Client: The target is a SurE-like phosphatase/nucleotidase domain protein from leotiomyceta: MDGYINRPLSQTLPESGDPTTGFALLPPQVVNDDGPPSNQSSPYVHSFVSALQRAGHTVSVVLPHTQRSWIGKAHIVGQAIKPTYFRPGTLHEDDGVATTHPLPADSSEEEWILIDSTPASCVQIGLYHYFKSRGPIDLVISGPNYGRNTTAVFALSSGTLGGAMEAAICGVKAIALSYAFFDRNHDPEIIGAASEVSVQLVEKLMRDWKEESGVQLYSINVPLKPDVRESKIVWTRMLQNQWTSGSCFQEIEVPDDEDQGPEEREMEIREGGENNGNNTPKEDGHIRFMHKHFKWAPRFKDVYDSVEKNGPGSDGWAVQRGMISVTPLRANFMHVDAMEGELKL

The starting minibinder is: GIRFEIEGVTLSAKDSHDVIREQMDLYVDKAIKEFGPDSNYFKMLSQDIVHFFNQQLRQMKEEGNDDRYEFQAIIDLFQDQMDEAIEDEKRRQ

The predicted pose of the binder on its target:
């Protein structure tokens, strides 16, 4: 089943299928959760933006200042967002420059916007506050993410999916795009090939995107491999997996200078420095809390085990076998239809 | 110190280099036995772990955490153990 793309009505647009004509004239907006180009932390976004530009698109870019991994579709309340303005420089050279004010109006240099917030915030700030003069934005692309976003446990925490879902809630077609890696893959040629295939796939989805399909976003996962241009592209379902091996938080030791509360300090003073009233578990079912610190430590094996148990058809299964996964989605909470009317106690 | 768990094996930045190496050897042997050295399952799982460690290291660098140097060494050891195990299995084939 092919995806549906809402095509703009125009008597003057060139025919589709020519990279210099057709829908290539409408500006996509790009956001991510990895931040500005960096070979270490955000190696894919500049390659993809460059590929969109080579295909004839005018691209509008709003990114977080820094990587926002595991952030989901969050917004941060209470703080003013103060943008900076970024010149991306040379692809893969890490020579981009940010400034506190935009370039002069007569500059022809490429300029992106950075904000100290989330991918979802980038979407709205770009859509409503910076790019209106370029005409309507018909598509927001969130990514390409540094790492895959297959399966529900990853997708629900993904800033890549979070950005795409925010665009969909704003009434704009959206694509979440992720590059999956199998090794220490920083090869510019493989990244470039993945970006070229991704642009072709984006254009195909936009040409075929029909409103009546109910699709609000596609999640795409592209395997980084030398022959990615020849990869099979398949429709997938998002694997609805769960964390199954207990907590994803590790307990860590509390530093000595943070291990004493005010109450314990006062008790030591009163009793001549002896403190035996520490929070210690008691035998008869009473619980006293032990002071601990925690680090997020995902149980990655749960994910890969769930993929193997489920077999063909899922996003995780397809990517693991070197295929490009395309998952059509709605940007909503999936309710269960069977329960209606007044609930009686 | 910094502690984290890899597939039932717990690592700590304050452990001796020999202890860390032994725990990494156990993880690598377990992973190869369960998944095989050439499967995409093994490769993707291992790179997810390395990628996550590098995310933590990046946060430590931003905070100026002095443990970042020992943590970098742990990441390098883990990657070297994975690379060595893959090469050893290819040699057996």
């Amino acid at each position: 089943m092919d995806g549906y793309i809402n095509r703009p009505l125009s008597q003057t647009l060139p025919e589709s299928g020519d990279p210099t004509t057709g829908f290539a004239l409408l500006p996509p907006q790009v956001v991510n959760d990895d931040g500005p180009p960096s070979n270490q932390s955000s190696p894919y976004v500049h390659s993809f933006v460059s590929a969109l530009q080579r295909a004839g698109h005018t691209v509008s870019v709003v990114l977080p200042h820094t990587q926002r991994s595991w952030i989901g579709k969050a917004h941060i309340v209470g703080q003013a967002i103060k943008p900076t303005y970024f010149r991306p420089g040379t692809l893969h050279e890490d020579d981009g420059v940010a400034t506190t004010h935009p370039l002069p109006a007569d500059s022809s240099e490429e300029e992106w916007i950075l904000i100290d917030s989330t991918p979802a915030s980038c979407v709205q700030i770009g859509l409503y506050h910076y790019f209106k003069s370029r005409g309507p934005i018909d598509l927001v692309i969130s990514g390409p993410n540094y790492g895959r976003n297959t399966t529900a446990v990853f997708a629900l925490s993904s800033g890549t999916l979070g950005g795409a879902m925010e665009a969909a809630i704003c009434g704009v077609k959206a694509i979440a795009l992720s590059y999956a890696f199998f090794d220490r893959n920083h090869d510019p040629e493989i990244i470039g090939a993945a970006s070229e295939v991704s642009v072709q796939l984006v254009e195909k989805l936009m040409r075929d995107w029909k409103e009546e399909s109910g699709v609000q976003l596609y999640s795409i996962n592209v395997p980084l491999k030398p022959d990615v241009r020849e990869s099979k592209i398949v429709w997938t379902r998002m694997l609805q997996n769960q964390w199954t091996s207990g907590s994803c938080f590790q307990e860590i030791e509390v530093p000595d200078d943070e291990d004493q509360g005010p109450e314990e300090r006062e008790m030591e003073i009163r009793e001549g420095g002896e403190n035996n009233g520490n929070n210690t578990p008691k035998e008869d079912g009473h619980i006293r809390f032990m002071h601990k610190h925690f680090k997020w430590a995902p149980r990655f094996k749960d994910v890969y085990d769930s993929v193997e148990k489920n077999g063909p058809g899922s996003d995780g299964w397809a990517v693991q076998r070197g295929m490009i996964s395309v998952t059509p989605l709605r940007a909503n909470f999936m309710h269960v239809d069977a329960m209606e009317g007044e609930l009686k106690l | 110190g910094i502690r984290f768990e890899i597939e039932g094996v717990t690592l700590s930045a304050k452990d001796s280099h020999d202890v860390i190496r032994e725990q990494m050897d156990l993880y690598v042997d377990k992973a190869i036995k369960e998944f095989g050295p050439d499967s995409n399952y093994f490769k993707m799982l291992s790179q997810d772990i390395v990628h996550f460690f590098n995310q933590q290291l990046r946060q430590m660098k931003e905070e100026g955490n002095d443990d970042r140097y020992e943590f970098q060494a742990i990441i390098d050891l883990f990657q070297d153990q994975m690379d060595e195990a893959i090469e050893d299995e290819k040699r057996r084939q």

Where do they meet?

Consultant: The binder's second helix lies against the target's Phe181, Phe182, Phe300 and Tyr304, with charged target residues such as Arg148, Arg184 and Glu308 nearby. All structures and outcomes here are computed predictions, untested by experiment. Each variant is built from the best design so far, the reference, and compared with it.

Client: In binder helix 2, Ile49 grazes target Phe300, while Phe52 rests on target Trp296, Ala297, Pro298 and Phe300. Judge isoleucine 49 to leucine plus phenylalanine 52 to tryptophan: does binding drop?

Consultant: Yes, predicted binding drops, and no reliable pose emerges. Tryptophan may be too bulky, but either replacement could be responsible.

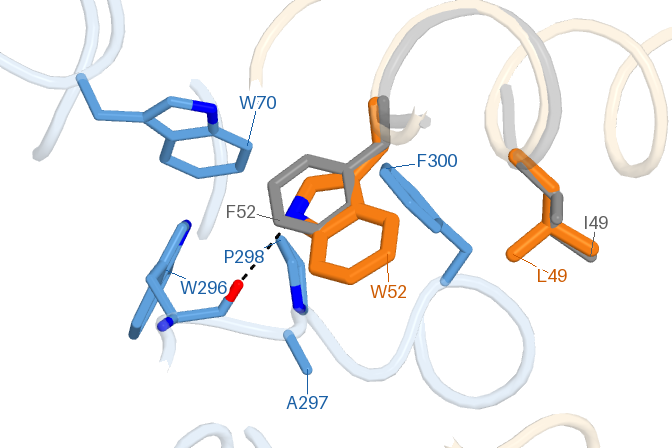
Phenylalanine 52 to tryptophan and isoleucine 49 to leucine near target Trp296 and Phe300, with old side chains gray, new ones orange and target residues blue. The close-ups each come from a single predicted structure, whose polar contacts are dashed; the description keeps to bonds found in a majority of the models.

Client: On that helix, Asp48 forms a salt bridge with target Arg148 and a hydrogen bond with target Tyr304; His51 touches target Tyr146 and Phe181. Does aspartate 48 to glutamate plus histidine 51 to lysine leave binding unchanged?

Consultant: No, modelled binding falls sharply, with no clear placement. Glutamate keeps the charge but may overreach, while lysine gives up ring packing.

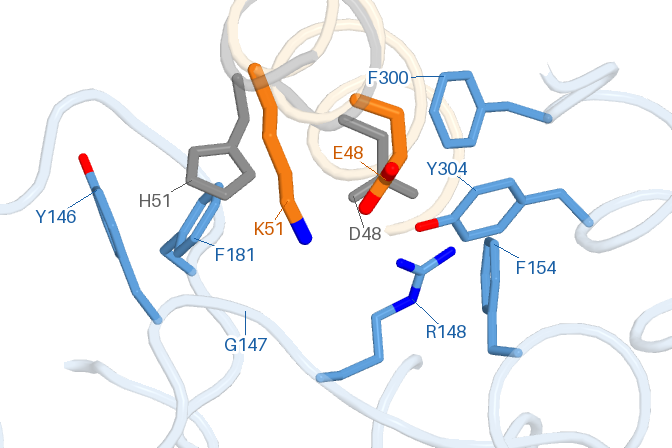
Aspartate 48 to glutamate and histidine 51 to lysine, overlaid on the earlier pose near target Arg148 and Tyr146.

Client: Met44, also in helix 2, nestles against target Phe182, Tyr304 and Gln320. How does the methionine 44 to isoleucine variant compare?

Consultant: It is predicted to bind far more weakly than the reference, without a dependable pose. Both residues are hydrophobic, so methionine's flexible, unbranched shape probably matters.

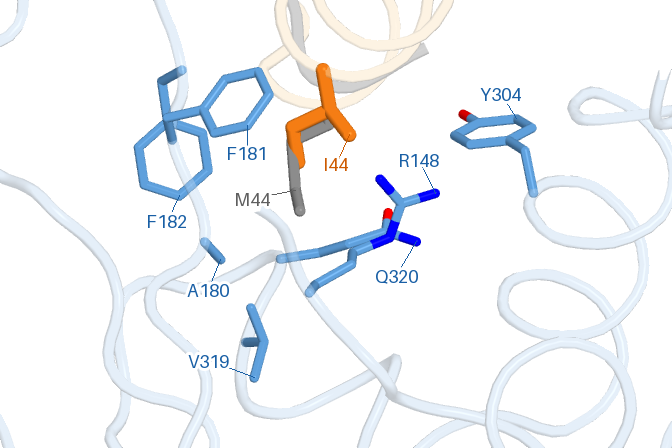
Methionine 44 to isoleucine among target Phe182, Tyr304 and Gln320.

Client: Nearby, binder Leu45 contacts target Phe300 and Tyr304; farther along, Arg58 meets target Ser41 and Gln67. Judge leucine 45 to valine plus arginine 58 to lysine: does binding drop?

Consultant: Yes, steeply in the prediction, leaving the pose uncertain. Either shorter side chain may fail to reach its partners.

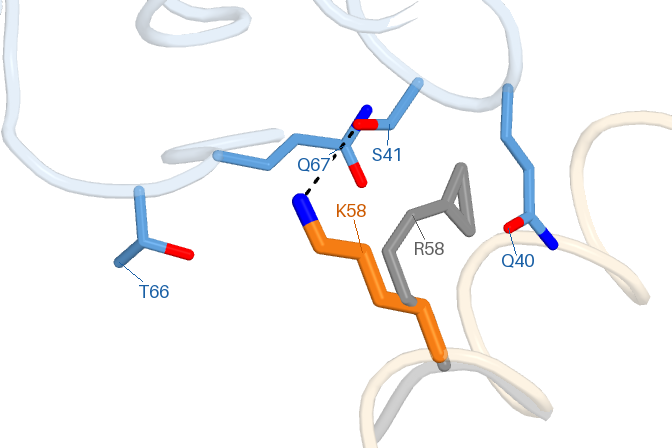
Arginine 58 to lysine beside target Ser41 and Gln67.

Client: Glu34, in binder helix 1, pairs with target Lys301. Does glutamate 34 to leucine, with leucine 45 to asparagine at that aromatic contact, leave binding unchanged?

Consultant: No, computed binding goes far down, with no convincing pose. Losing the salt bridge, putting a polar amide against aromatic rings, or both could explain it.

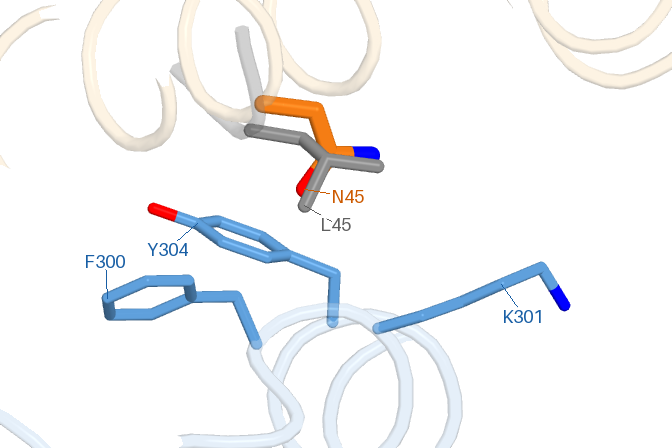
Leucine 45 to asparagine, overlaid on the earlier pose near target Phe300 and Tyr304.

Client: Binder Met44 and His51 both lean on target rings. Describe the variant combining methionine 44 to glutamate and histidine 51 to leucine.

Consultant: Expected binding is much weaker than the reference's, and its placement is unresolved. It may suffer from burying a charge or losing histidine's hydrogen bond to the target's Tyr146 backbone.

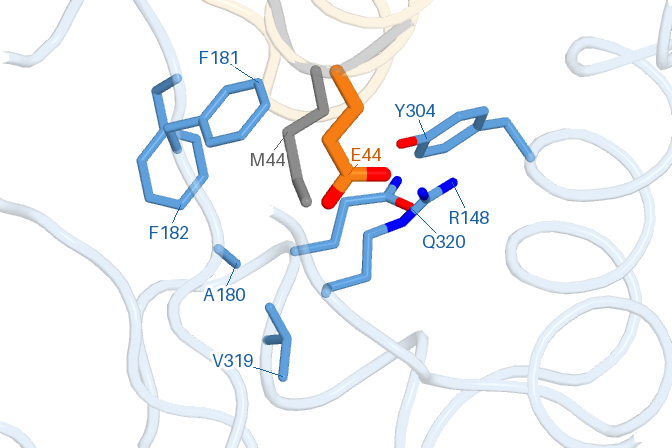
Methionine 44 to glutamate, overlaid on the earlier pose near target Phe182 and Tyr304.

Client: Lys14, in a binder loop, has no lasting target contact. Judge lysine 14 to glutamine: does binding drop?

Consultant: No, predicted binding holds about steady. Glutamine also finds no partner, which may explain it, though binder Gln47 now touches target Phe182. The replacement is not kept.

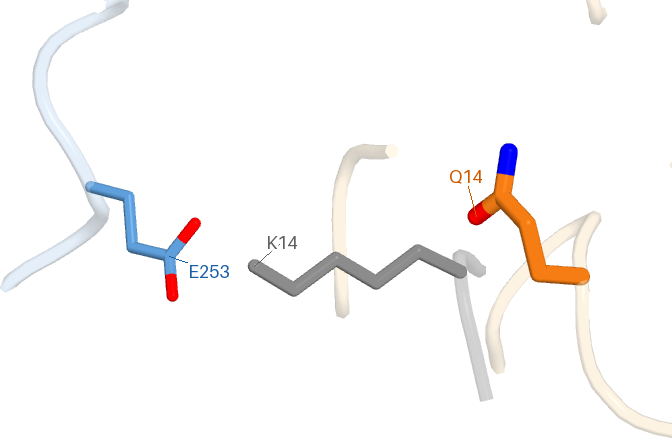
Lysine 14 to glutamine, with target Glu253.

Client: Returning to the salt bridge with target Lys301 and the patch around target Trp296, does glutamate 34 to glutamine plus phenylalanine 52 to histidine leave binding unchanged?

Consultant: No, modelled binding falls greatly, without a trustworthy pose. The lost charge or the smaller, more polar ring could be responsible.

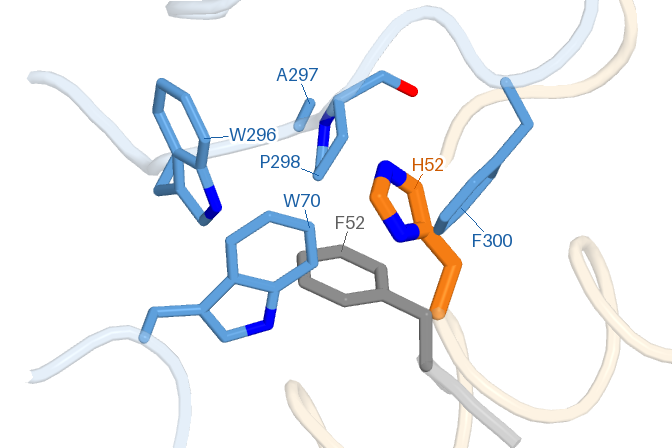
Phenylalanine 52 to histidine, overlaid on the earlier pose near target Trp296 and Phe300.

Client: Glu5, on the binder's first strand, brushes target Gln250. Describe the glutamate 5 to aspartate variant.

Consultant: It is predicted to bind much as the reference does, and is not adopted. Aspartate only skims target Gln250, Ala297 and Arg299, suggesting a peripheral position.

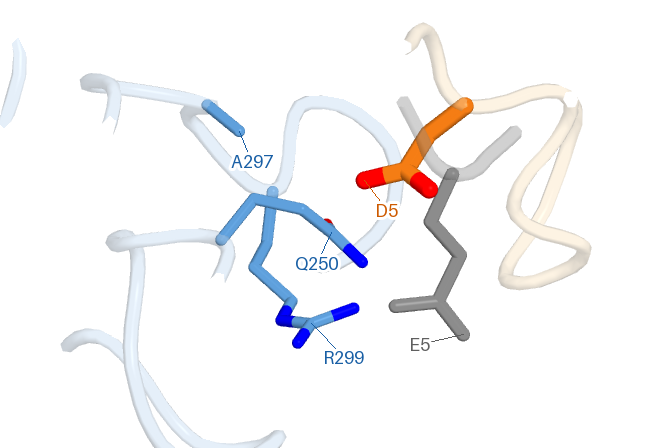
Glutamate 5 to aspartate near target Gln250, Ala297 and Arg299.

Client: Judge phenylalanine 52 to glycine alone, where the ring meets target Trp296 and Phe300: does binding drop?

Consultant: Yes, computed binding plunges, and no pose is well supported. Glycine removes the ring's packing and may also loosen the helix.

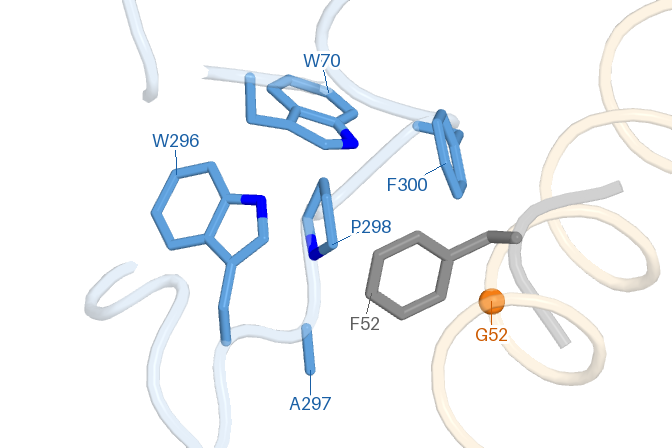
Phenylalanine 52 to glycine, overlaid on the earlier pose near target Trp296 and Phe300.

Client: Binder Asp48 pairs with target Arg148, and Gln79 in helix 3 hydrogen-bonds to target Arg184. Does aspartate 48 to leucine plus glutamine 79 to glutamate leave binding unchanged?

Consultant: No, predicted binding goes far down, with no settled placement. Leucine cannot supply aspartate's polar bonds, a plausible cause, although the two replacements cannot be separated.

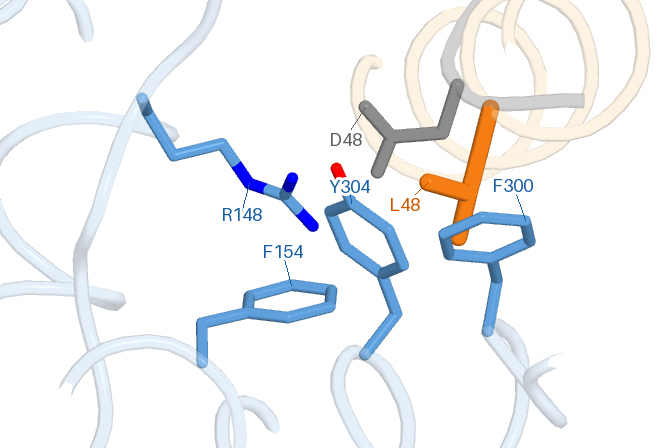
Aspartate 48 to leucine, overlaid on the earlier pose near target Arg148 and Tyr304.

Client: Tyr41, in binder helix 2, touches target Tyr304 and Glu308 and hydrogen-bonds to target Asp305; Arg68, in helix 3, has no stable target partner. Describe tyrosine 41 to arginine plus arginine 68 to glutamate.

Consultant: This variant is predicted to bind more tightly and becomes the reference. Arg41 forms a salt bridge with target Glu308 and touches target Gln320, while Glu68 stays unengaged. Binder Ile6 and Glu7 gain contacts with target Ala297 and Phe300, respectively. A positive charge probably suits this acidic spot, but neither replacement is tested alone.

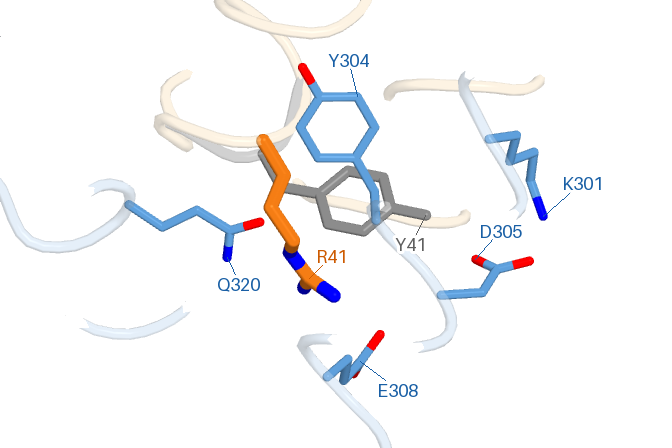
Tyrosine 41 to arginine near target Asp305, Glu308 and Gln320.

Client: Phe53, in binder helix 2, makes no consistent target contact. Judge phenylalanine 53 to tyrosine: does binding drop?

Consultant: Yes, modelled binding drops. Tyrosine gains no target partner, and although some contacts appear elsewhere, binder Phe4 and Ile6 lose packing against the target. The hydroxyl may disturb the binder's own fold.

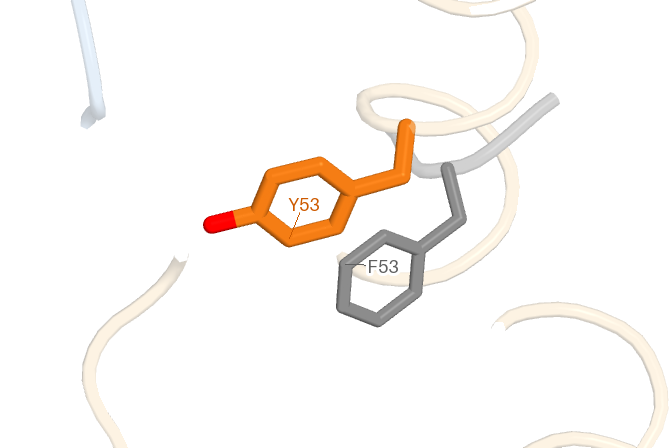
Phenylalanine 53 to tyrosine, with no target residue close enough to draw.

Client: On the same helix, Gln47 lies against target Phe181, Phe182 and Asp183 and hydrogen-bonds to the target's Arg184 backbone. Does glutamine 47 to asparagine leave binding unchanged?

Consultant: No, predicted binding rises greatly, making this the reference. Asn47 hydrogen-bonds to the target's Phe182 backbone and Arg184 side chain. The pose shifts: binder Asp25 and Asp29 gain salt bridges to Arg184, while binder Phe4 and Ile6 lose contacts. The shorter amide may let helix 1 approach that arginine.

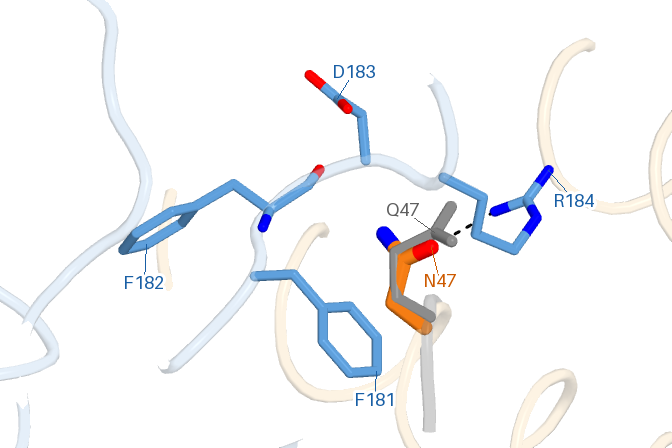
Glutamine 47 to asparagine beside target Phe181, Phe182, Asp183 and Arg184.

Client: Neither binder Asp38, in a loop, nor Asn54, in helix 2, contacts the target steadily. Describe aspartate 38 to glutamate plus asparagine 54 to glutamine.

Consultant: The variant is expected to bind far more weakly than the reference. Glu38 remains unengaged and Gln54 just grazes target Tyr146, which explains little. However, the pose shifts and helix 1 loses its salt bridges to target Arg184, possibly causing the decline.

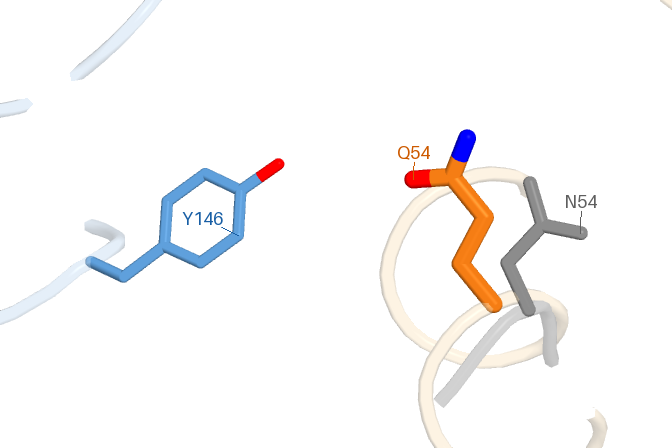
Asparagine 54 to glutamine near target Tyr146.

Client: Ser12, in a binder loop, has no regular target partner. Judge serine 12 to aspartate: does binding drop?

Consultant: No, computed binding stays roughly level, and the reference stands. Binder Glu70 gains contact with target Lys295, but Asp12 itself finds none, so it probably matters little.

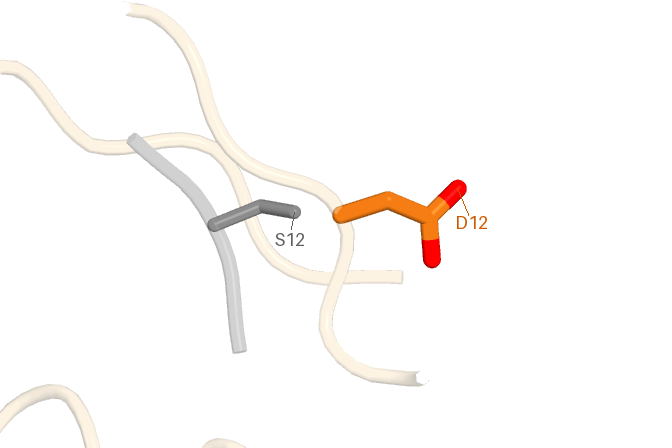
Serine 12 to aspartate, with no target residue close enough to draw.

Client: Which design is best overall?

Consultant: The one carrying tyrosine 41 to arginine, glutamine 47 to asparagine and arginine 68 to glutamate. Its interface is confidently modelled, and its predicted binding far exceeds the starting design's: GIRFEIEGVTLSAKDSHDVIREQMDLYVDKAIKEFGPDSNRFKMLSNDIVHFFNQQLRQMKEEGNDDEYEFQAIIDLFQDQMDEAIEDEKRRQ

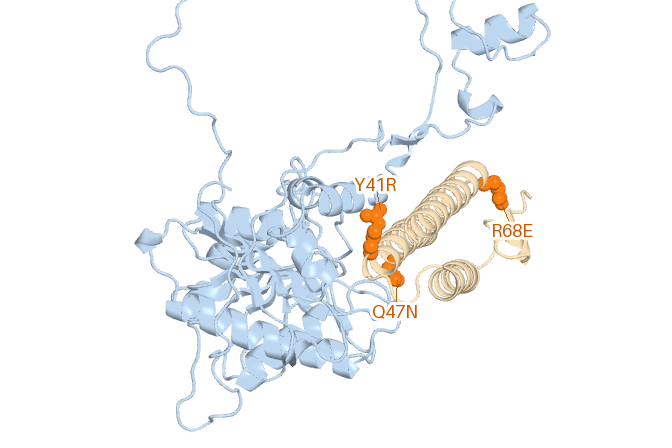
The final complex, with the target pale blue, the binder pale orange and the changed side chains as orange spheres.

Client: What does this target want from a binder?

Consultant: The predictions favor a helix presenting flexible Met44 and aromatic Phe52 to the target's rings, each supported by a single replacement. Paired replacements suggest also keeping hydrophobic Leu45, short, acidic Asp48 facing target Arg148, and the His51 ring beside target Tyr146.

Around that core, they favor a short amide at binder position 47, helix 1 acids facing target Arg184, and probably a positive residue at binder position 41 facing target Asp305 and Glu308. They disfavor isoleucine's branching at 44, removing the ring at 52 and adding a hydroxyl at 53. Even conservative replacements with little direct contact deserve caution, since they can shift the predicted pose.